The chemical problem at this site on phosphoribosyl-ATP pyrophosphatase from Halobacterium salinarum is one of mixed character. Its helices and loop residues set aromatic and aliphatic side chains among carboxylates, basic groups and small polar residues. A binder has to cover the nonpolar surface while compensating the polar groups for the water they lose.

Target sequence: MSDPLRELFDVIEDRKETMPENSYTASLLADDEKGENAALEKVGEEATEFLLAAKDGDTDELAHEGADVVYHMLVVLAQQDMDVEALLAELDDRR

The binder is a nanobody (VHH) of 123 residues.

Starting sequence: QVQLVESGGGLVQPGGSLRLSCAASGFAVSRYFMTWVRQAPGKGPEWIATIFDNGHTAYDDSTKGRFTISRDNAKNTLYLQMTSLKPEDTALYYCAKVLHYDYFTDPTAAIYRGPGTQVTVSS

The two are predicted to dock like this:
């Protein structure tokens, strides 16, 4: 059974390793203006949009912004040379 | 409700220039990946360019250097500046809102797109 978190992290790791042109993930990781802060700022921005979507009761937008928060958090993990398994272990401990 | 309306197309001679516009409503263009796609008669859709929500841009190799994607967040409008136009650039051009971060070059991945504006390059 596929696991979207692990699969998405694998894509992010591939983009980090290969740094292809025309990749959003690569552009985020290689942001000249913000450096490491690019992904960090996106987590904050998307978390704010998630809260706003919840306040508005917009369930489609809420799912969209939630996925955006998770996506950018995974990019931050990859930037720190962490494995997504560390995050999953923490989630598992909370079960 | 999400709407995208393209304009600015028309007939132009080879070597000419056009600026296409895409007026968006129902969402903020700055919050999403916005893309231009073209489709010539009898051919499949072709990705042209994308502007990311962070402002970075990506271009297809065949038009890189001749076409420039941009946006005006205050007017909620996307643009495609086209120069050095060739007969093979003749196509229906449309803008699209795209969700997928690393598959934005797939023109079939668009969520919403406009009806398009015709560009015809002919002497």
């Amino acid at each position: 059974m596929s696991d979207p978190l692990r699969e998405l992290f694998d894509v992010i790791e591939d983009r980090k390793e290969t740094m292809p042109e025309n990749s959003y993930t690569a552009s985020l990781l290689a942001d000249d203006e913000k450096g490491e802060n690019a992904a960090l700022e996106k987590v904050g921005e998307e978390a704010t949009e998630f809260l706003l979507a919840a306040k508005d009761g917009d369930t489609d937008e809420l799912a969209h912004e939630g996925a955006d928060v998770v996506y950018h958090m995974l990019v931050v993990l990859a930037q720190q040379d962490m494995d997504v398994e560390a995050l999953l272990a923490e989630l598992d401990d909370r079960r | 409700q999400v709407q995208l309306v393209e304009s600015g197309g028309g007939l132009v001679q080879p070597g000419g220039s056009l600026r296409l516009s895409c007026a968006a409503s129902g969402f903020a263009v700055s919050r999403y990946f916005m893309t231009w796609v073209r489709q010539a008669p009898g051919k499949g859709p072709e990705w042209i360019a994308t502007i990311f929500d962070n402002g970075h841009t990506a271009y297809d190799d065949s038009t890189k250097g001749r076409f420039t994607i941009s946006r005006d967040n205050a007017k909620n409008t996307l643009y495609l500046q086209m120069t050095s136009l060739k007969p093979e650039d003749t196509a229906l051009y449309y803008c699209a809102k795209v969700l997928h971060y690393d598959y934005f070059t797939d023109p079939t991945a668009a969520i919403y797109r406009g009806p398009g504006t015709q560009v015809t390059v002919s002497s």

Numbering runs sequentially along each chain and follows no antibody scheme. All structures and outcomes here are computed predictions, and none is measured. Each mutant is made from the template, meaning the best design so far, and is compared with it.

## Mutant 1

R31L + H56Y + Y101M probably leaves the binder holding the target less tightly, according to the prediction. In the template, binder Arg31 forms salt bridges with target Glu46, Glu49 and Glu65, and binder His56 rests on target Ser27. Binder Tyr101 sits among target Tyr24, Asp68, Tyr71 and His72, hydrogen bonding to the aspartate.

The mutant cannot be placed reliably, so its contacts are unknown. Removing a positive charge and a hydroxyl from an acidic neighbourhood is a plausible cost, but the replacements cannot be judged separately. The starting design remains the template.

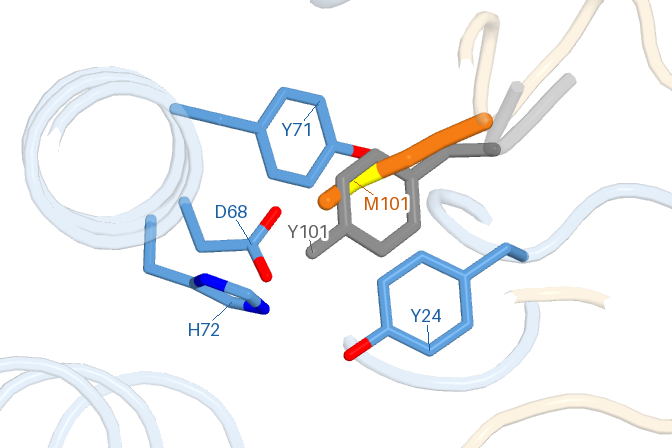
Y101M beside target Tyr24, Asp68, Tyr71 and His72, with the old side chain gray, the new one orange and target residues blue. Here and below, any dashes link polar atoms that lie close in one sampled model; only those that persist from model to model count as bonds in the text.

## Mutant 2

The binder with T57L + H100K + T108P is predicted to be a far stronger hit than the template. None of the old residues touches the target steadily. Now binder Leu57 grazes target Glu21 and binder Lys100 lies against target His64, while the proline finds no lasting partner.

The pose also shifts. Binder Tyr103 meets target Tyr24 and hydrogen bonds to target Asp68. Binder Arg31 loses its salt bridge to target Glu46 and its packing against Glu49, and binder Asp53 exchanges one like-charged neighbour, target Glu46, for another, Glu45. The gain may come from this reseating more than from any single side chain. All three replacements enter the template.

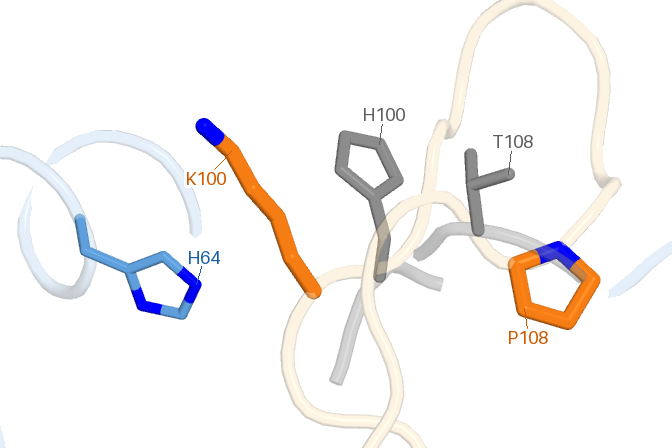
H100K and T108P with target His64, the old binder superimposed on the new pose.

## Mutant 3

Predicted binding by the A58N + L99T + F104I variant falls far behind that of the template. There, binder Ala58 rests on target Asn22 and binder Leu99 brushes target His64. Binder Phe104 covers target Glu7 and Leu8, with a backbone hydrogen bond to target Arg15.

No dependable pose emerges for the mutant. Branched isoleucine may be a poor substitute for the flat ring, although either of the other changes could be responsible. The template stands.

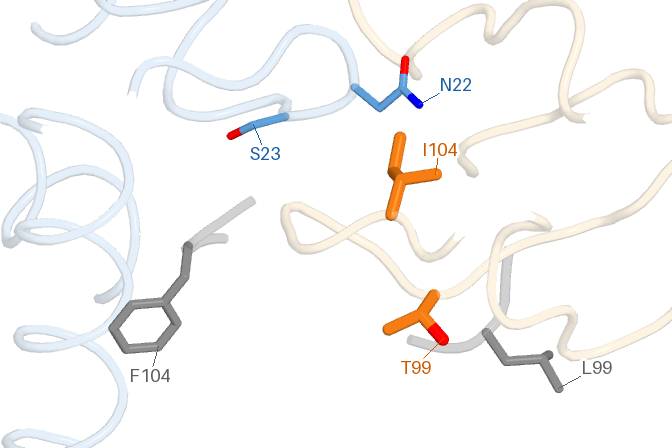
F104I and L99T with target Asn22 and Ser23, the old binder overlaid on the new pose.

## Mutant 4

D106H appears detrimental to modelled binding. In the binder's CDR3, Asp106 forms a salt bridge with target Arg15, touches target Ser23 and hydrogen bonds to the backbone of target Tyr24. Histidine does none of this and only skims target Asn22.

A bulkier, mostly neutral ring presumably cannot serve a spot that offers a cation and a backbone amide. Added packing of binder Tyr103 against target Asp68 does not make up the difference, and the aspartate stays.

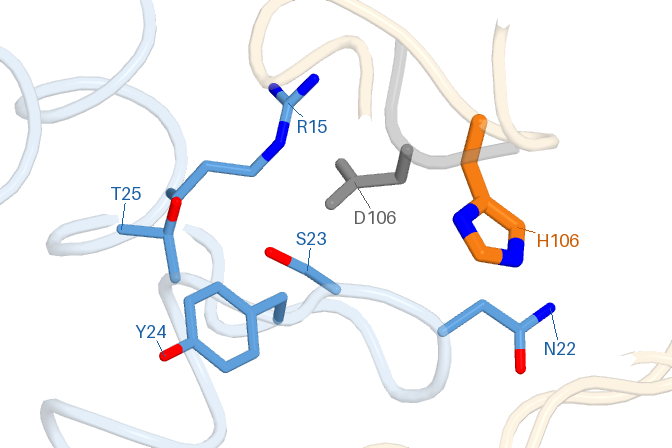
D106H with target Arg15, Asn22, Ser23, Tyr24 and Thr25.

## Mutant 5

F52Y + Y101F probably tightens binding, as computed. Binder Phe52, in CDR2, lies against target Ser23 and Tyr24. Tyrosine keeps the Tyr24 contact and trades the other for a hydrogen bond to the backbone of target Asn22. At binder position 101, either ring leans on target Tyr24.

The pair thus adds a hydroxyl that finds a partner and removes one that has none on the target in this pose. Either change could help, and both are carried forward.

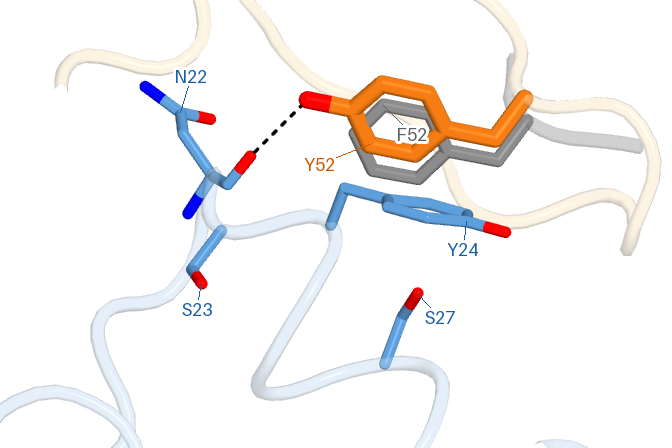
F52Y with target Asn22, Ser23, Tyr24 and Ser27.

## Mutant 6

The binder with P107R is a much stronger predicted hit than the template. Neither proline nor arginine at this CDR3 position makes a persistent target contact. The one addition is nearby, where binder Phe104 now reaches target Val11.

The contacts do not explain so large a gain. Releasing the proline's backbone constraint may let the loop settle better, or the positive charge may suit an acidic target. Arg107 joins the template.

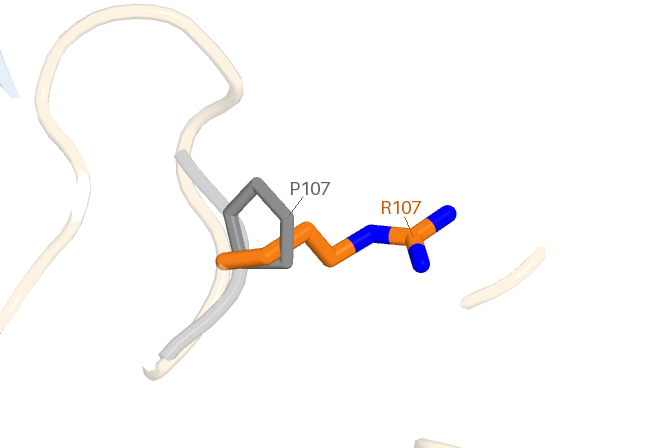
P107R, with no target residue near enough to draw.

## Mutant 7

Computed binding by the Y52K variant slightly trails that of the template. Lysine still contacts target Tyr24, presumably through its methylene groups, but lacks the tyrosine's hydrogen bond to the backbone of target Asn22. Binder His56 picks up contacts with target Asn22 and Ser23, which may soften the loss. The template keeps Tyr52.

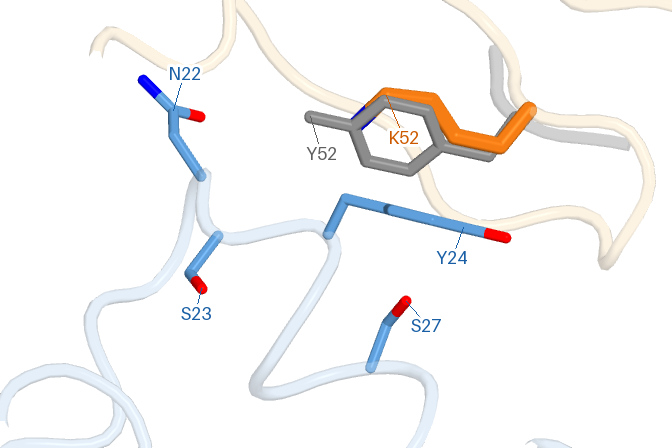
Y52K with target Asn22, Ser23, Tyr24 and Ser27.

## Mutant 8

F101N + F104W appears severely detrimental to predicted binding. Binder Asn101 gives up the phenylalanine's contact with target Tyr24. Binder Trp104 retains target Leu8 and Val11 and the backbone hydrogen bond to Arg15, while touching target Pro4 in place of Glu7.

Binder Asp106, though unchanged, loses its hold on target Arg15, Ser23 and Tyr24. The larger indole, the missing ring at 101, or both may displace the loop. Neither replacement is kept.

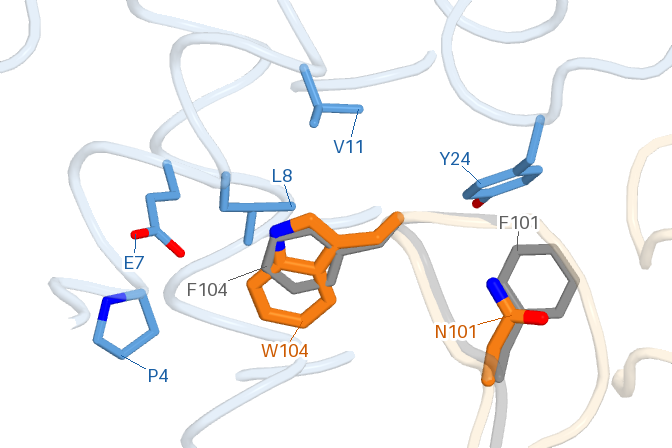
F104W and F101N with target Pro4, Glu7, Leu8, Val11 and Tyr24.

## Mutant 9

Y52F + K100H + Y103F is expected to leave the binder attached a little less tightly. Both new phenylalanines keep their aromatic neighbours, but binder position 52 loses its hydrogen bond to target Asn22, and position 103 its bond to target Asp68. Binder His100 lies against target His64 as lysine does, and adds a hydrogen bond to it.

Preserved packing and the new bond may explain why losing the hydroxyls costs so little. The template is unchanged.

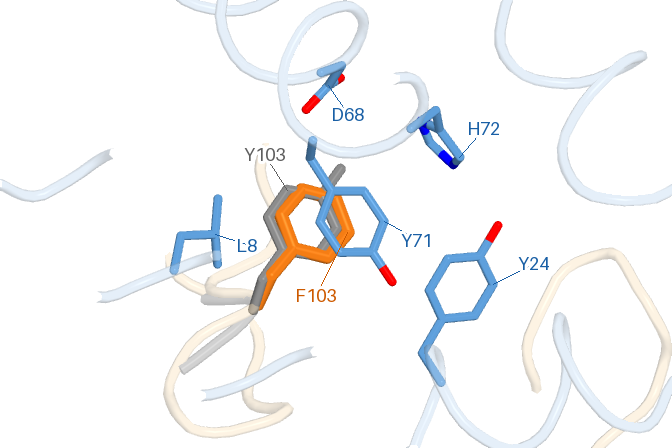
Y103F with target Leu8, Tyr24, Asp68, Tyr71 and His72.

## Mutant 10

The binder with Y52W + D53L + D106E is modelled as a weaker hit than the template. Binder Trp52 covers target Ser23 and Tyr24 without bonding to Asn22. Binder Leu53 touches target Tyr24 and Lys42, removing the repulsion near Glu45 but also the salt bridge to Lys42. Binder Glu106 keeps the aspartate's interactions and adds hydrogen bonds to target Ser23 and the Thr25 backbone.

Elsewhere, binder Arg31 gains contacts with target Glu45 and Glu49, but binder Lys100 leaves target His64, and binder Phe101 and Tyr103 leave target Tyr24. The CDR2 replacements may crowd CDR3 away from that ring. None of the three is retained.

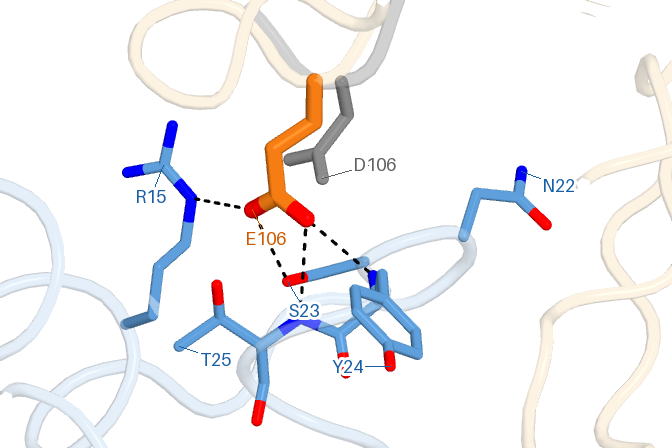
D106E with target Arg15, Asn22, Ser23, Tyr24 and Thr25.

## Mutant 11

Predicted binding by the D106N variant falls just short of the template's. Asparagine keeps the contacts with target Ser23 and the Tyr24 backbone, and adds a hydrogen bond to the Asn22 backbone. The salt bridge to target Arg15 disappears, as does the contact between binder Phe104 and target Val11.

Set beside histidine, this milder loss suggests that fitting the target loop matters as well as charge. The binder keeps Asp106.

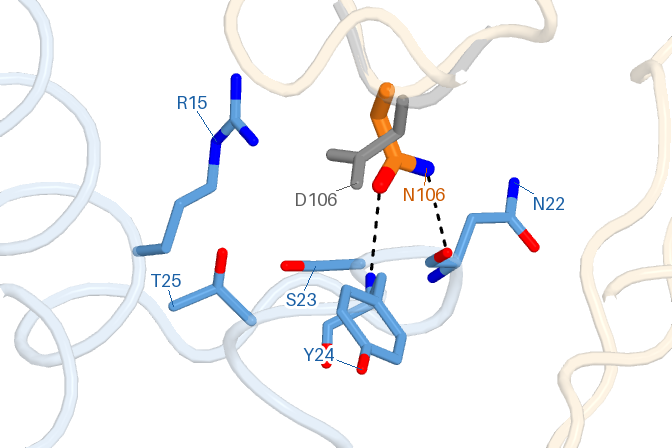
D106N with target Arg15, Asn22, Ser23, Tyr24 and Thr25.

## Mutant 12

D106E + A110S appears inconsequential for computed binding. Binder Glu106 preserves the salt bridge to target Arg15 and again adds hydrogen bonds to target Ser23 and Thr25. Binder position 110 has no steady contact in either form.

Binder Arg31 gains a salt bridge to target Glu45 and binder Tyr103 presses against target Asp68, while binder Phe104 slips off target Val11. Gains and losses seem to cancel, and the template stays.

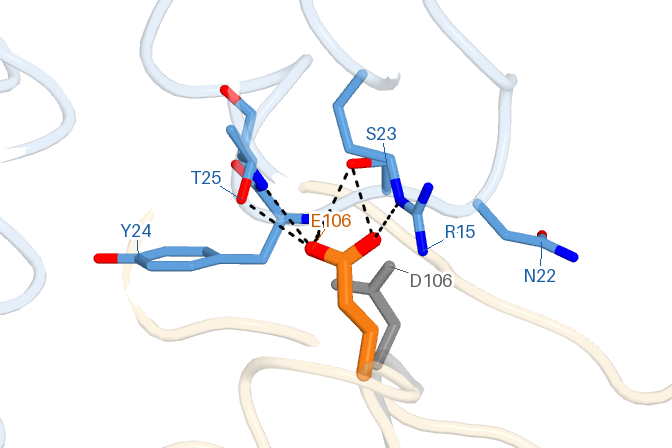
D106E among target Arg15, Asn22, Ser23, Tyr24 and Thr25.

## Mutant 13

Y103K + D106W probably loosens binding greatly, as modelled. In the template, binder Tyr103 lies against target Tyr24 and Tyr71 and hydrogen bonds to Asp68, while binder Asp106 links target Arg15 with Ser23 and Tyr24.

The mutant's placement is too uncertain to yield contacts. Lysine could in principle pair with target Asp68 but offers no ring, and tryptophan puts uncharged bulk where a small anion fits. Two anchors may fail together, and neither replacement is adopted.

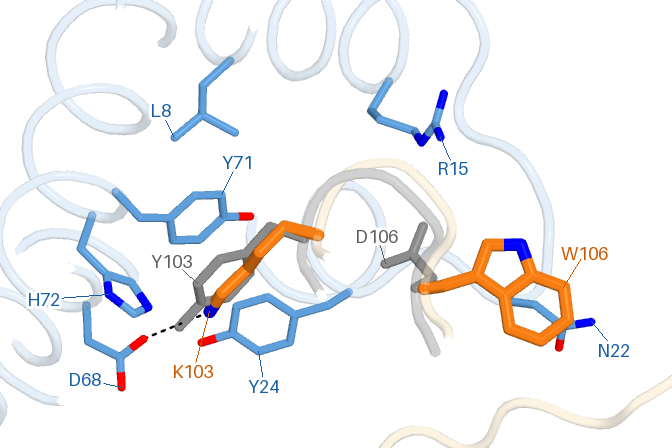
Y103K and D106W with target Leu8, Arg15, Asn22, Tyr24, Asp68, Tyr71 and His72.

## Mutant 14

The binder with Y103I is a weaker predicted hit than the template. Isoleucine still touches target Tyr71 and reaches Leu8, but loses the tyrosine's packing against target Tyr24 and its hydrogen bond to Asp68. Hydrophobicity alone seems insufficient here, perhaps because a short, branched side chain cannot span both target rings. The template keeps Tyr103.

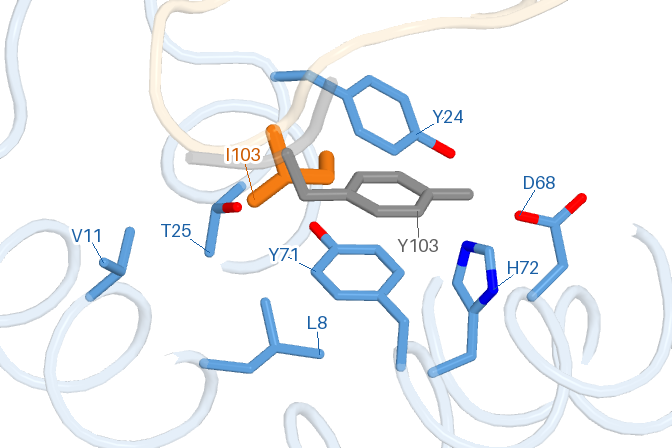
Y103I with target Leu8, Val11, Tyr24, Thr25, Asp68, Tyr71 and His72.

## Mutant 15

Modelled binding by the Y52L + N54S + Y103R variant trails that of the template by a wide margin. The replaced binder residues hydrogen bond to the target's Asn22 backbone, Ser27 and Asp68, respectively, and both tyrosines contact target Tyr24.

The prediction settles on no trustworthy arrangement. Removing both rings from around target Tyr24 is a likely cause, though no single replacement can be blamed. The template stands.

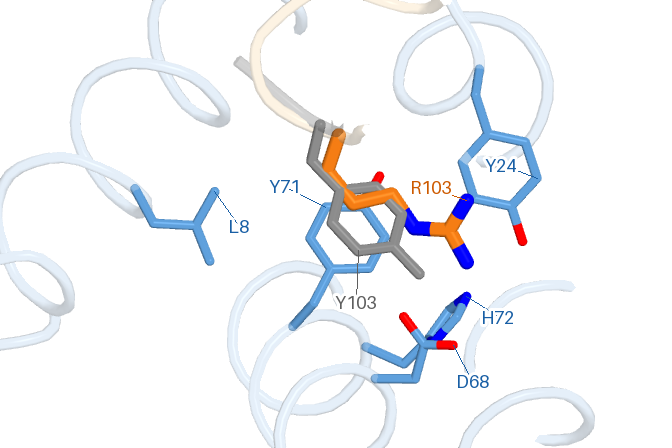
Y103R with target Leu8, Tyr24, Asp68, Tyr71 and His72.

## Mutant 16

D106E alone appears to make little difference to predicted binding. Glutamate retains the aspartate's contacts with target Arg15, Ser23 and Tyr24, and adds hydrogen bonds to Ser23 and Thr25. Binder Tyr103 shifts its packing from target Tyr24 to Asp68, and binder Phe104 loses target Val11.

The extra methylene seems to buy hydrogen bonds at the price of neighbouring packing. This also suggests that the loss in mutant 10 involves its CDR2 replacements. Asp106 remains in the template.

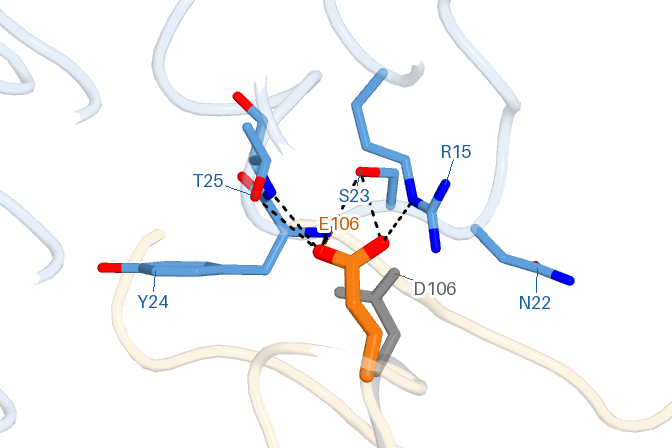
D106E beside target Arg15, Asn22, Ser23, Tyr24 and Thr25.

## Mutant 17

L99D + K100H + Y103F is predicted to leave the binder holding the target about as tightly. Binder Asp99 loses the leucine's backbone hydrogen bond to target His64, while binder His100 keeps the lysine's packing there and adds a bond of its own. Binder Phe103 touches target Tyr24, Asp68 and Tyr71 without the tyrosine's hydrogen bond, and binder Arg31 gains a salt bridge to target Glu45.

The hydroxyl at 103 looks dispensable in this combination. The slight loss in mutant 9 may therefore reflect Y52F, unless L99D compensates here. The template is retained.

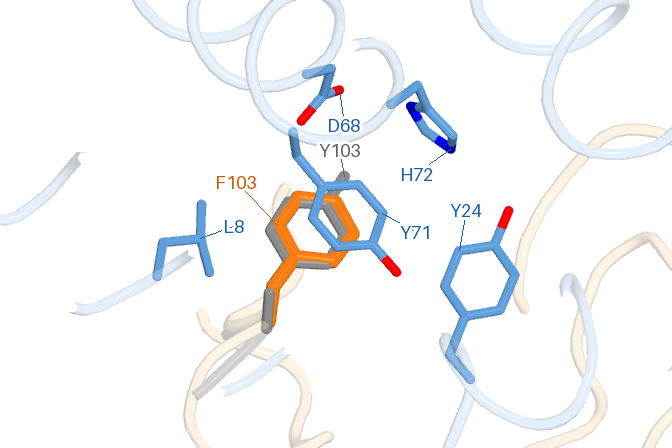
Y103F among target Leu8, Tyr24, Asp68, Tyr71 and His72.

## The best design and what the target favors

The best design is mutant 6, which carries F52Y + T57L + H100K + Y101F + P107R + T108P. It has a confidently modelled interface and is predicted to bind far better than the start.

Final sequence: QVQLVESGGGLVQPGGSLRLSCAASGFAVSRYFMTWVRQAPGKGPEWIATIYDNGHLAYDDSTKGRFTISRDNAKNTLYLQMTSLKPEDTALYYCAKVLKFDYFTDRPAAIYRGPGTQVTVSS

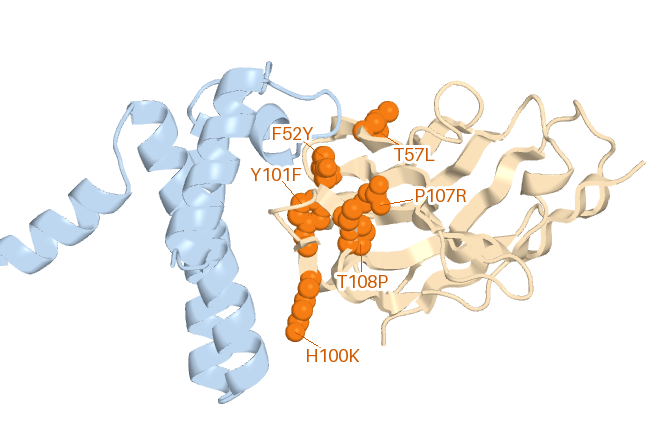
The final complex, with the target pale blue, the binder pale orange and the side chains that differ from the start as orange spheres.

The predictions favor aromatic rings around target Tyr24, supplied by binder Phe33, Tyr52, Phe101 and Tyr103. At 52 tyrosine does best, probably because it also bonds to the target backbone. At 103, a ring that also reaches target Tyr71 seems more important than the hydroxyl. Binder Phe104 covers target Leu8 and Val11.

Binder position 106 favors a carboxylate, Asp or Glu, facing target Arg15 and the Tyr24 backbone. Asparagine costs a little there and histidine more. Binder Arg31, Asp53 and Lys64 complement target Glu49, Lys42 and Glu21, respectively, although none is tested alone. Arginine is strongly favored over proline at binder position 107, so residues without direct contacts also deserve attention.

The predictions argue against stripping rings from the aromatic cluster or putting a bulky ring at 106, and both combinations that replace Phe104 fare very poorly. Extra hydrogen bonds bring no predicted gain when they come at the expense of the surrounding packing.